A tyrosine set in a β-strand, beside a largely nonpolar stretch of helix, marks the site considered here on a PH domain-containing protein from Rhabditida. The binder is a helical miniprotein of 66 residues. All structures and outcomes are computed predictions, untested by experiment.

Target sequence: MLVNGRGLAQLCTDESYEAKLSGTLFLLQDGRWRSLHGILKANLLFLFNQPENVGVEAPCIILILEDCYMELCDDNATKRPYSFEVILKTTGRRFTFAADNFKSLERWISSLTVASLEYITITKQSFLEQLSGDEKKI

Starting binder: MSKREREFREAKRVAKELVEKKGMTYEEVVKKAQEALDNGEISDRAFLYIQIFAFQVAKAEEMRRQ

The predicted pose of the binder on its target:
């Protein structure tokens, strides 16, 4: 599969993919919390500086949620409540996020977990379909 | 702190204990949680949260070993 930043960014606006979740996420960068607008589609998390940038500018960050896990941060470890880390196995890269409140944290953790599980399921099914000659994907 | 938030934090604590301290697999934790749900010992929401945290904690343990 050919993947590049421009092609991935176009998936964010693709009408054939409904967003699983969109909303505010804060990212810890250089000791400061950066307010971003997140859009989760399939196993891709698109992060924009502002919601108005969607479809107008490329996302500033794209995370591919394959083979990763998440950990809730201890309340005092990040000096911010409702924080969690996403750890990418392939690169070892860690992203520290925070939600506005518990409801937002619950939704982000749940949706990101499901997106990761669905990616694994989709990949297995696509591989099996290729072996049998089937071309259908979810 | 709301009831839902307390359940969320409790599920994290329980999942960590079962996986990290008692060495249970994700599948074993989910089976134990399913039995608790079937017996009326936990709510549907608690069951959902335990599944989420059991997956994340088990994945983290897998990565730490390798």
């Amino acid at each position: 599969m050919l993947v590049n930043g421009r092609g991935l960014a176009q998936l964010c606006t693709d009408e054939s993919y409904e967003a699983k979740l969109s909303g505010t996420l804060f990212l810890l960068q250089d000791g400061r919390w950066r307010s971003l607008h997140g859009i989760l589609k399939a196993n891709l998390l698109f992060l924009f500086n502002q919601p108005e940038n969607v479809g107008v500018e490329a996302p500033c960050i794209i995370l591919i949620l394959e083979d990763c896990y998440m950990e809730l941060c201890d309340d005092n470890a990040t000096k911010r409540p409702y924080s969690f880390e996403v750890i990418l196995k392939t690169t070892g890269r860690r992203f520290t996020f925070a939600a506005d409140n518990f409801k937002s944290l619950e939704r982000w953790i749940s949706s990101l977990t499901v997106a990761s599980l669905e990616y694994i399921t989709i990949t297995k099914q696509s591989f099996l379909e290729q072996l049998s000659g089937d071309e259908k994907k979810i | 702190m709301s009831k839902r938030e307390r359940e969320f934090r409790e599920a994290k604590r329980v999942a960590k204990e079962l996986v990290e301290k008692k060495g249970m697999t994700y599948e074993e934790v989910v089976k134990k949680a399913q039995e608790a749900l079937d017996n009326g010992e936990i709510s549907d929401r608690a069951f959902l949260y335990i599944q989420i945290f059991a997956f994340q904690v088990a994945k983290a343990e897998e990565m730490r070993r390798q």

Each mutant is made from, and compared with, the reference, meaning the best design so far. Edited residues belong to the binder, and the residues they touch belong to the target.

The first mutant combines E5R, in helix 1, with F55N, in helix 3. Glu5 rests on target Phe102, and Phe55 on Thr113 and Leu117. With these edits, affinity will probably decrease. No reliable pose emerges, but asparagine may be too polar for the surface that Phe55 covers.

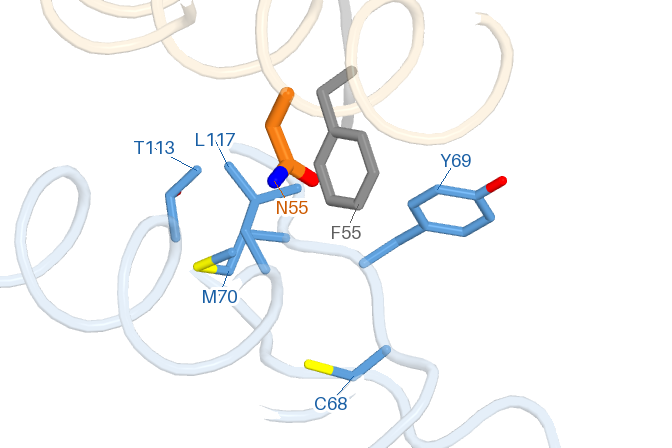
F55N near target Thr113 and Leu117, with the old side chain gray, the new one orange and target residues blue. Throughout, dashed lines are the polar contacts of just the one model drawn; the text counts only contacts that most of the models share.

K12E and F53H alter residues that lie against target Leu72, one from each of those helices. Predicted affinity falls relative to the reference. The placement is uncertain, though an acid and a polar ring plausibly make poor neighbours for leucine.

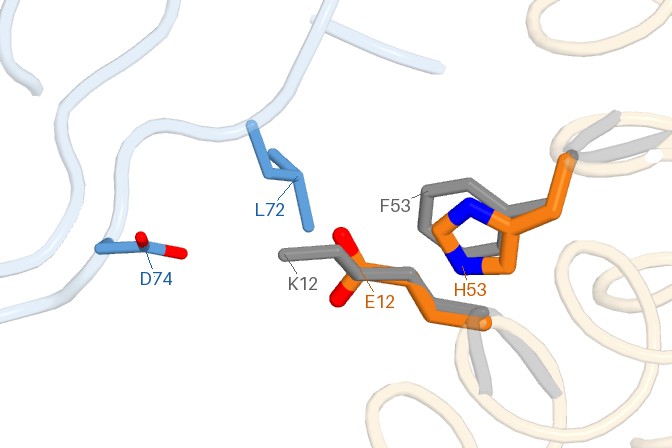
K12E and F53H, overlaid on the earlier pose, near target Leu72 and Asp74.

F8H changes a ring nestled among target Leu72, Phe102, Leu105, Glu106 and Ile109, while Q56V removes hydrogen bonds to Thr113 and the Met70 backbone. The modelled association deteriorates sharply, leaving no dependable pose. Either edit could be responsible, since histidine brings polarity into a greasy pocket and valine's side chain cannot hydrogen-bond.

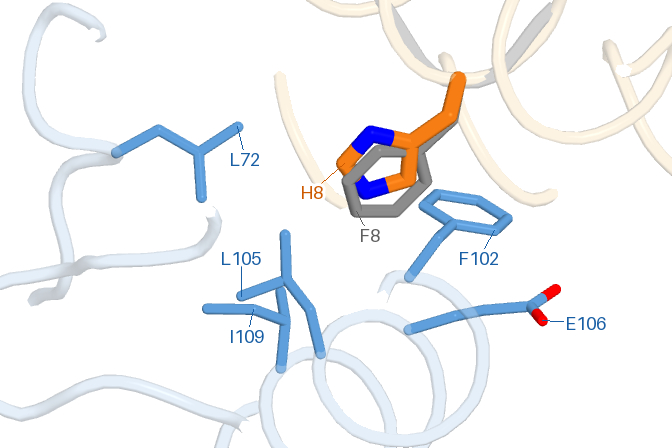
F8H, overlaid on the earlier pose, among target Leu72, Phe102, Leu105 and Ile109.

R4F replaces the arginine paired with target Glu106, and F8Y adds a hydroxyl to the pocket ring. This binder is predicted to underperform the reference badly. Its position is unresolved; both the missing salt bridge and a buried hydroxyl could be costly.

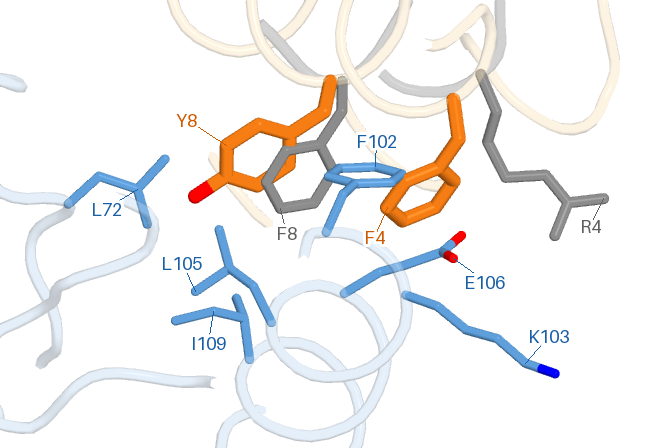
R4F and F8Y, overlaid on the earlier pose, near target Phe102 and Glu106.

E5D shortens the side chain on target Phe102, and F55W enlarges the one on Thr113 and Leu117. Affinity will probably drop steeply. Without a trustworthy pose, crowding by the tryptophan is only a conjecture.

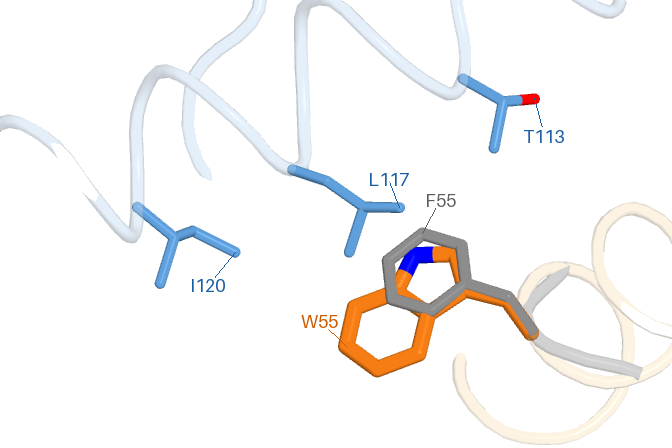
F55W, overlaid on the earlier pose, near target Thr113, Leu117 and Ile120.

Y49A removes a ring that packs against and hydrogen-bonds to target Glu106, while M63Y replaces a methionine touching Tyr69 and Lys89. Computed affinity decreases, and no convincing pose is found. Lost packing at 49 or excess bulk at 63 could explain it.

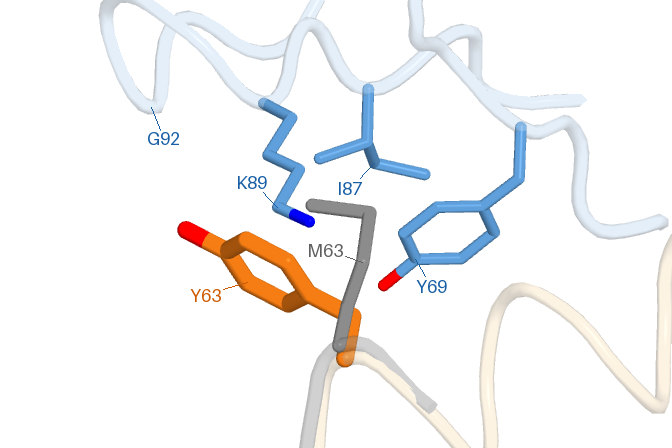
M63Y, overlaid on the earlier pose, near target Tyr69 and Lys89.

L48F enlarges a helix 3 residue with no stable target contact, and F55Y modifies the ring on Thr113 and Leu117. The predicted association improves, and this mutant becomes the reference. Phe48 reaches target Ser110, Thr123 and Phe127, while Tyr55 keeps the old partners. Although binder Ile52 leaves Ser110, the added aromatic surface is a plausible source of the gain.

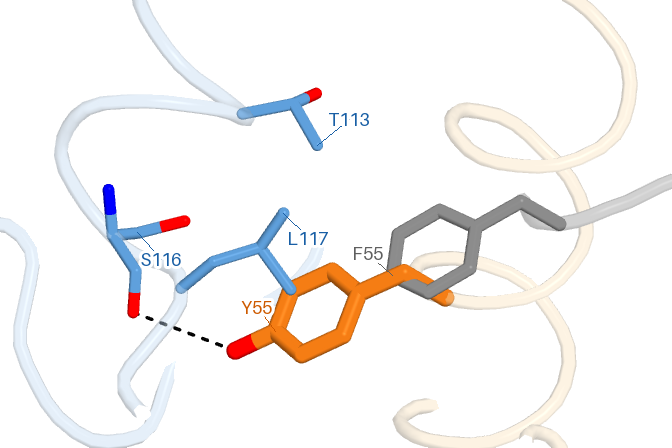
F55Y beside target Thr113, Ser116 and Leu117.

R9Y, made alone, replaces a helix 1 arginine that only grazes target Tyr82. The binder is predicted to outperform the reference, and the edit is kept. Tyr9 lies against Leu72 and Phe102, probably extending the hydrophobic cluster around binder Phe8 in a way the charged arginine does not.

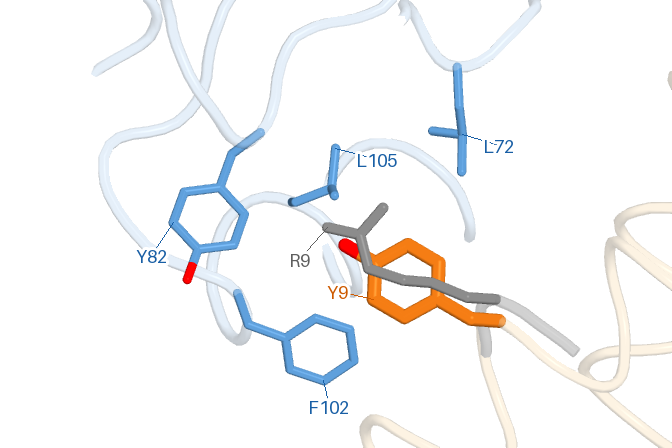
R9Y among target Leu72, Tyr82, Phe102 and Leu105.

K12H changes the lysine on target Leu72, and Y55L the tyrosine on Thr113 and Leu117. Affinity will probably increase, so both are carried forward. His12 stays on Leu72, Leu55 retains only Leu117, and binder Phe53 gains Ile109, while binder Gln66 loses a hydrogen bond to Lys89. The helices may seat more snugly; evidently position 55 need not be aromatic.

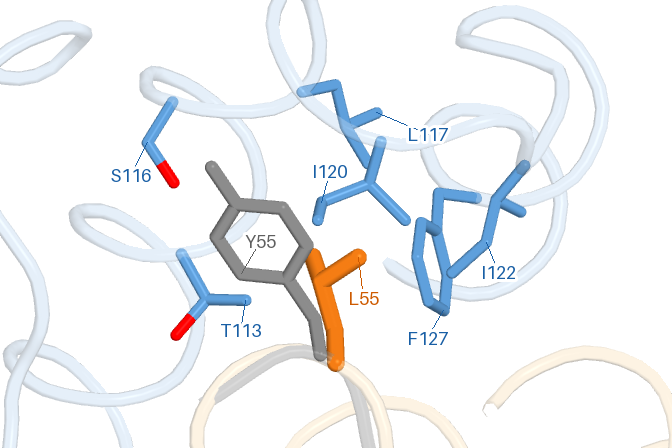
Y55L near target Thr113, Leu117 and Ile120.

E27L, in helix 2, and Q51Y, in helix 3, alter residues without lasting target contacts. Predicted affinity falls far below the reference. Leu27 still has no steady partner and Tyr51 merely brushes target Leu117, so the contacts do not explain the loss.

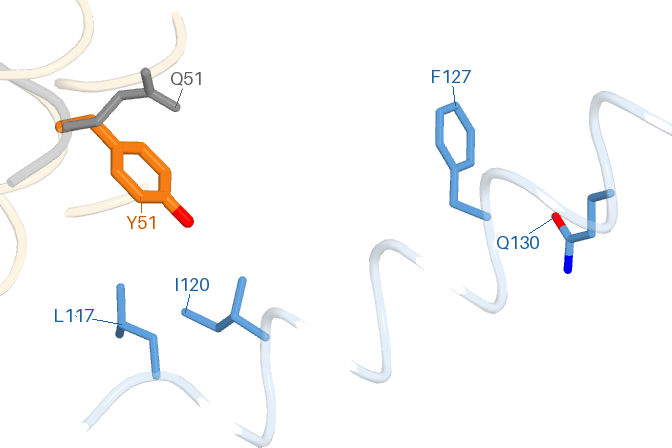
Q51Y near target Leu117, Ile120 and Phe127.

F8Y returns, now with H12M; Phe8 currently touches target Phe102, Leu105, Glu106 and Ile109, and His12 touches Leu72. The modelled association deteriorates greatly. Met12 keeps Leu72, but Tyr8 loses Leu105 and Ile109, and binder Phe53 also leaves Ile109. The hydroxyl probably prevents deep seating, consistent with the earlier F8Y mutant, though neither isolates it.

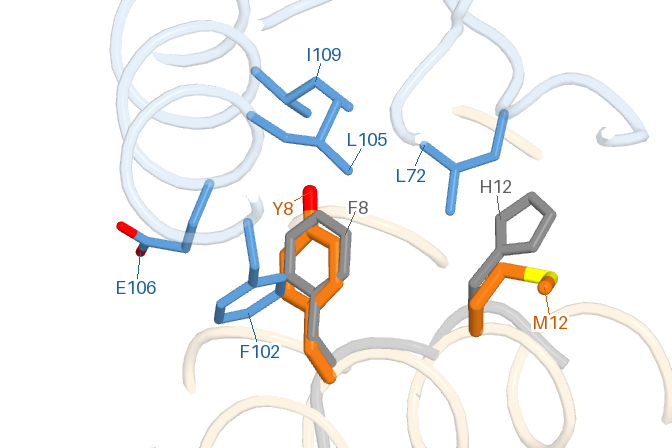
F8Y and H12M near target Leu72, Phe102, Leu105 and Ile109.

Y26E changes a helix 2 residue with no regular target contact, and Y49F removes the hydroxyl bonded to target Glu106. The binder is predicted to perform like the reference, which stays. Phe49 packs against Glu106 and Ser110, and binder Arg45 pairs with Glu106, perhaps compensating for the hydrogen bond. Binder Phe8 loses Ile109.

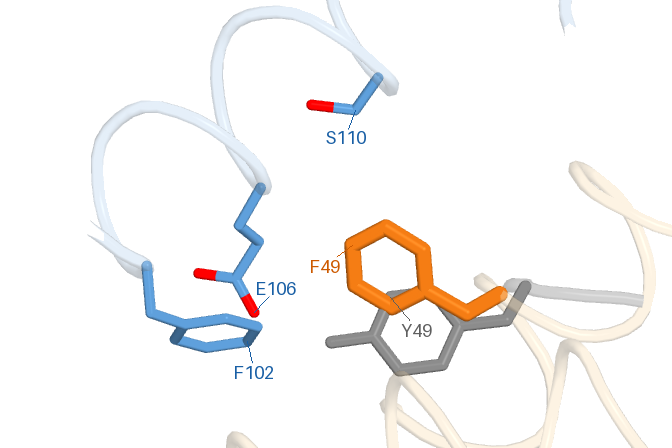
Y49F near target Phe102, Glu106 and Ser110.

V57A and M63A trim helix 3, where Val57 has no persistent target contact and Met63 touches Tyr69 and Lys89. Affinity will probably rise, and this mutant becomes the reference. Ala63 keeps Tyr69, binder His12 hydrogen-bonds to the Leu72 backbone, and binder Lys16 pairs with Glu71, although binder Glu20 also nears that acid. Smaller side chains may let the binder settle closer to the strand.

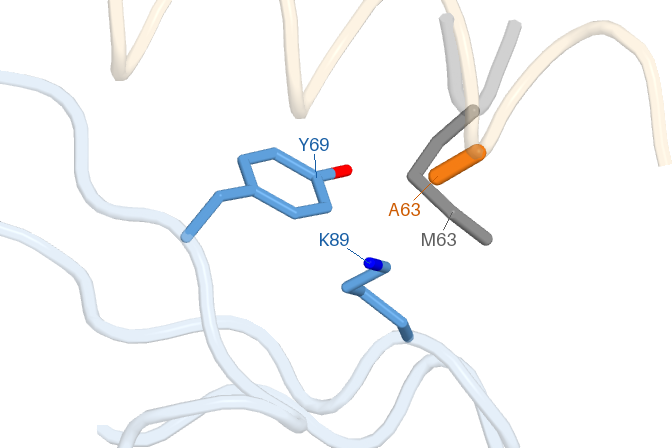
M63A beside target Tyr69 and Lys89.

H12T replaces the histidine bonded to the target's Leu72 backbone, and F48L reverts the ring on Ser110. Computed affinity decreases markedly. Thr12 touches Leu72 without the hydrogen bond, and Leu48 touches Phe127 instead of Ser110. Binder Phe8 loses Glu106 and Ile109, and the Lys16 salt bridge breaks, suggesting that the whole interface loosens.

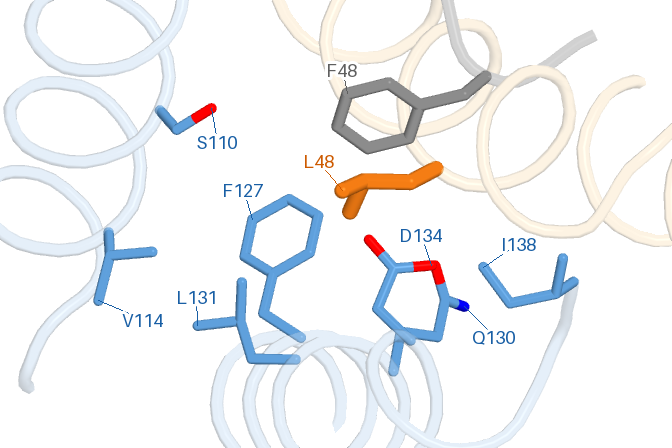
F48L near target Ser110, Val114 and Phe127.

Y49F again removes the hydroxyl bonded to target Glu106, this time with A60V at a residue facing Tyr69. The predicted association weakens. Val60 adds Glu71, but binder Arg64 loses its salt bridge to that residue, His12 its backbone bond, and Phe8 its contact with Ile109. Since the earlier Y49F mutant holds level, valine wedging the binder off the strand is the likelier cause.

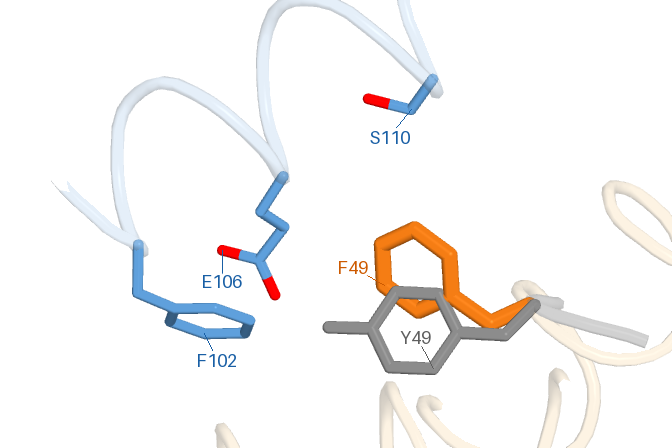
Y49F beside target Glu106 and Ser110, with Phe102 also drawn.

E5F and I52F introduce rings where Glu5 meets target Phe102 and Ile52 meets Thr113. The binder is expected to underperform the reference by a wide margin. Phe5 keeps Phe102, while Phe52 spreads over Ser110, Thr113 and Val114, and binder Phe48 loses Ser110. The rings at 48 and 52 may compete for space.

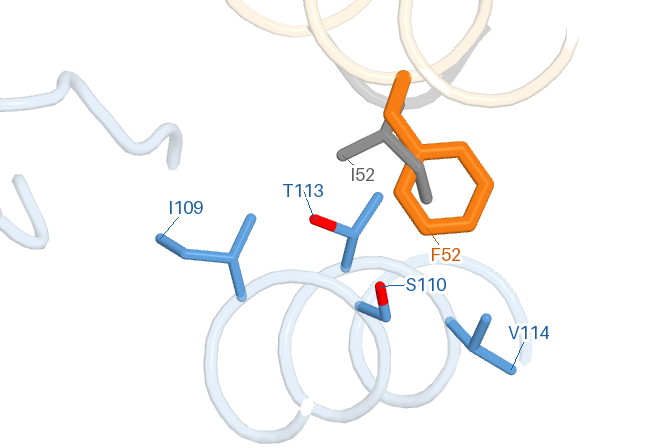
I52F against target Ser110, Thr113 and Val114.

Y9M replaces the ring now touching target Leu72, Phe102 and Leu105, and I52D puts an acid in place of the isoleucine on Thr113. Affinity will probably fall a long way. The pose shifts, Met9 scarcely reaches Leu72, and binder Phe48 leaves Ser110. Asp52 stays on Thr113, where burying its charge may compound the lost aromatic packing.

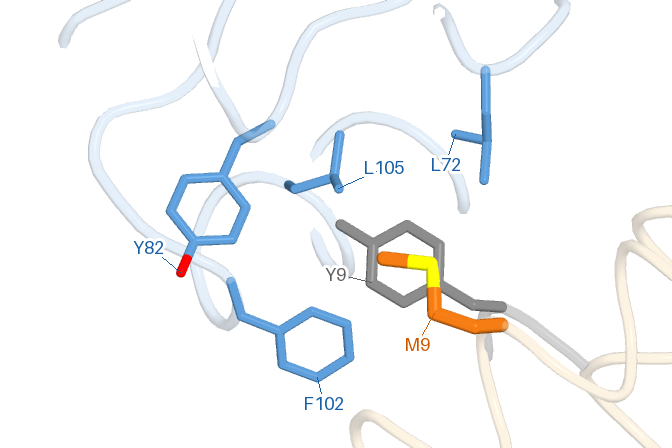
Y9M near target Leu72, Tyr82, Phe102 and Leu105.

Q56W replaces the glutamine bonded to target Thr113 and the Met70 backbone, and A60Y enlarges the alanine on Tyr69. Predicted affinity decreases relative to the reference. Trp56 keeps a bond to Thr113 and packs widely, and Tyr60 stays on Tyr69. However, both backbone bonds, from position 56 and His12, disappear, and binder Phe8 loses Glu106 and Ile109. The added bulk probably props the surfaces apart.

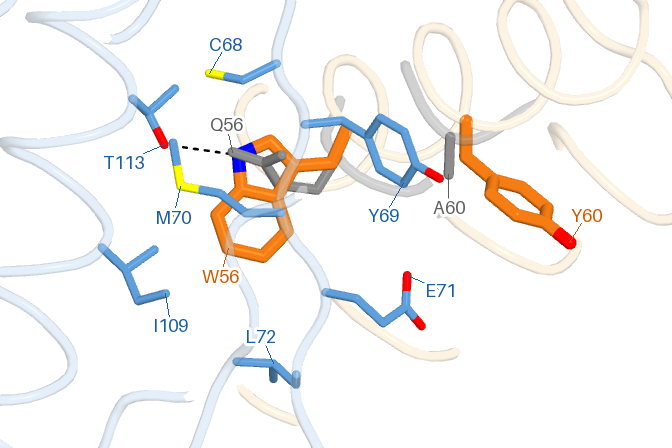
Q56W and A60Y near target Tyr69, Met70, Leu72 and Thr113.

The best design overall is therefore the V57A and M63A mutant, which also carries R9Y, K12H, L48F and F55L. Its predicted binding is far better than that of the start, and its interface is modelled with confidence.

Final binder: MSKREREFYEAHRVAKELVEKKGMTYEEVVKKAQEALDNGEISDRAFFYIQIFALQAAKAEEARRQ

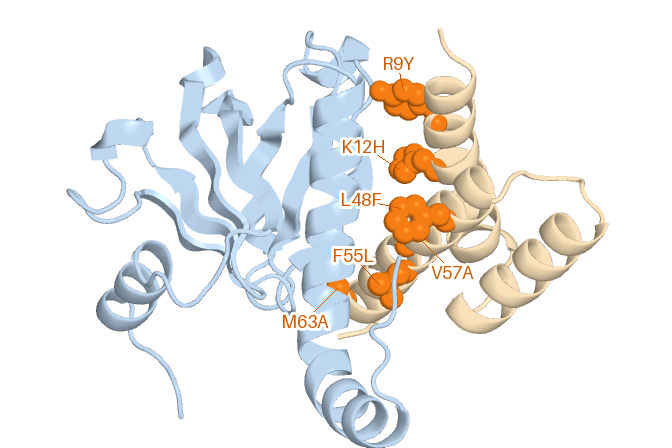
The final complex, with the target pale blue, the binder pale orange and side chains that differ from the start as orange spheres.

The predictions favor aromatic cover for the target's Leu72, Phe102, Leu105 and Ile109, supplied by binder Phe8, Tyr9 and Phe53. Only Tyr9 is tested alone, so the other preferences are inferred from paired edits. Along the target helix, they favor phenylalanine at 48, a ring at 49, isoleucine at 52 and leucine at 55, although Leu55 shows no steady contact in the final model. The target strand appears to want hydrogen bonds to its backbone from binder His12 and Gln56, positive charge near Glu71 from Lys16 and Arg64, and alanines at 60 and 63 against Tyr69. Binder Arg4 balances target Glu106. The predictions argue against polar groups at position 8, a charge or ring at 52, and extra bulk at 56, 60 and 63, where added contacts can come at the expense of existing ones.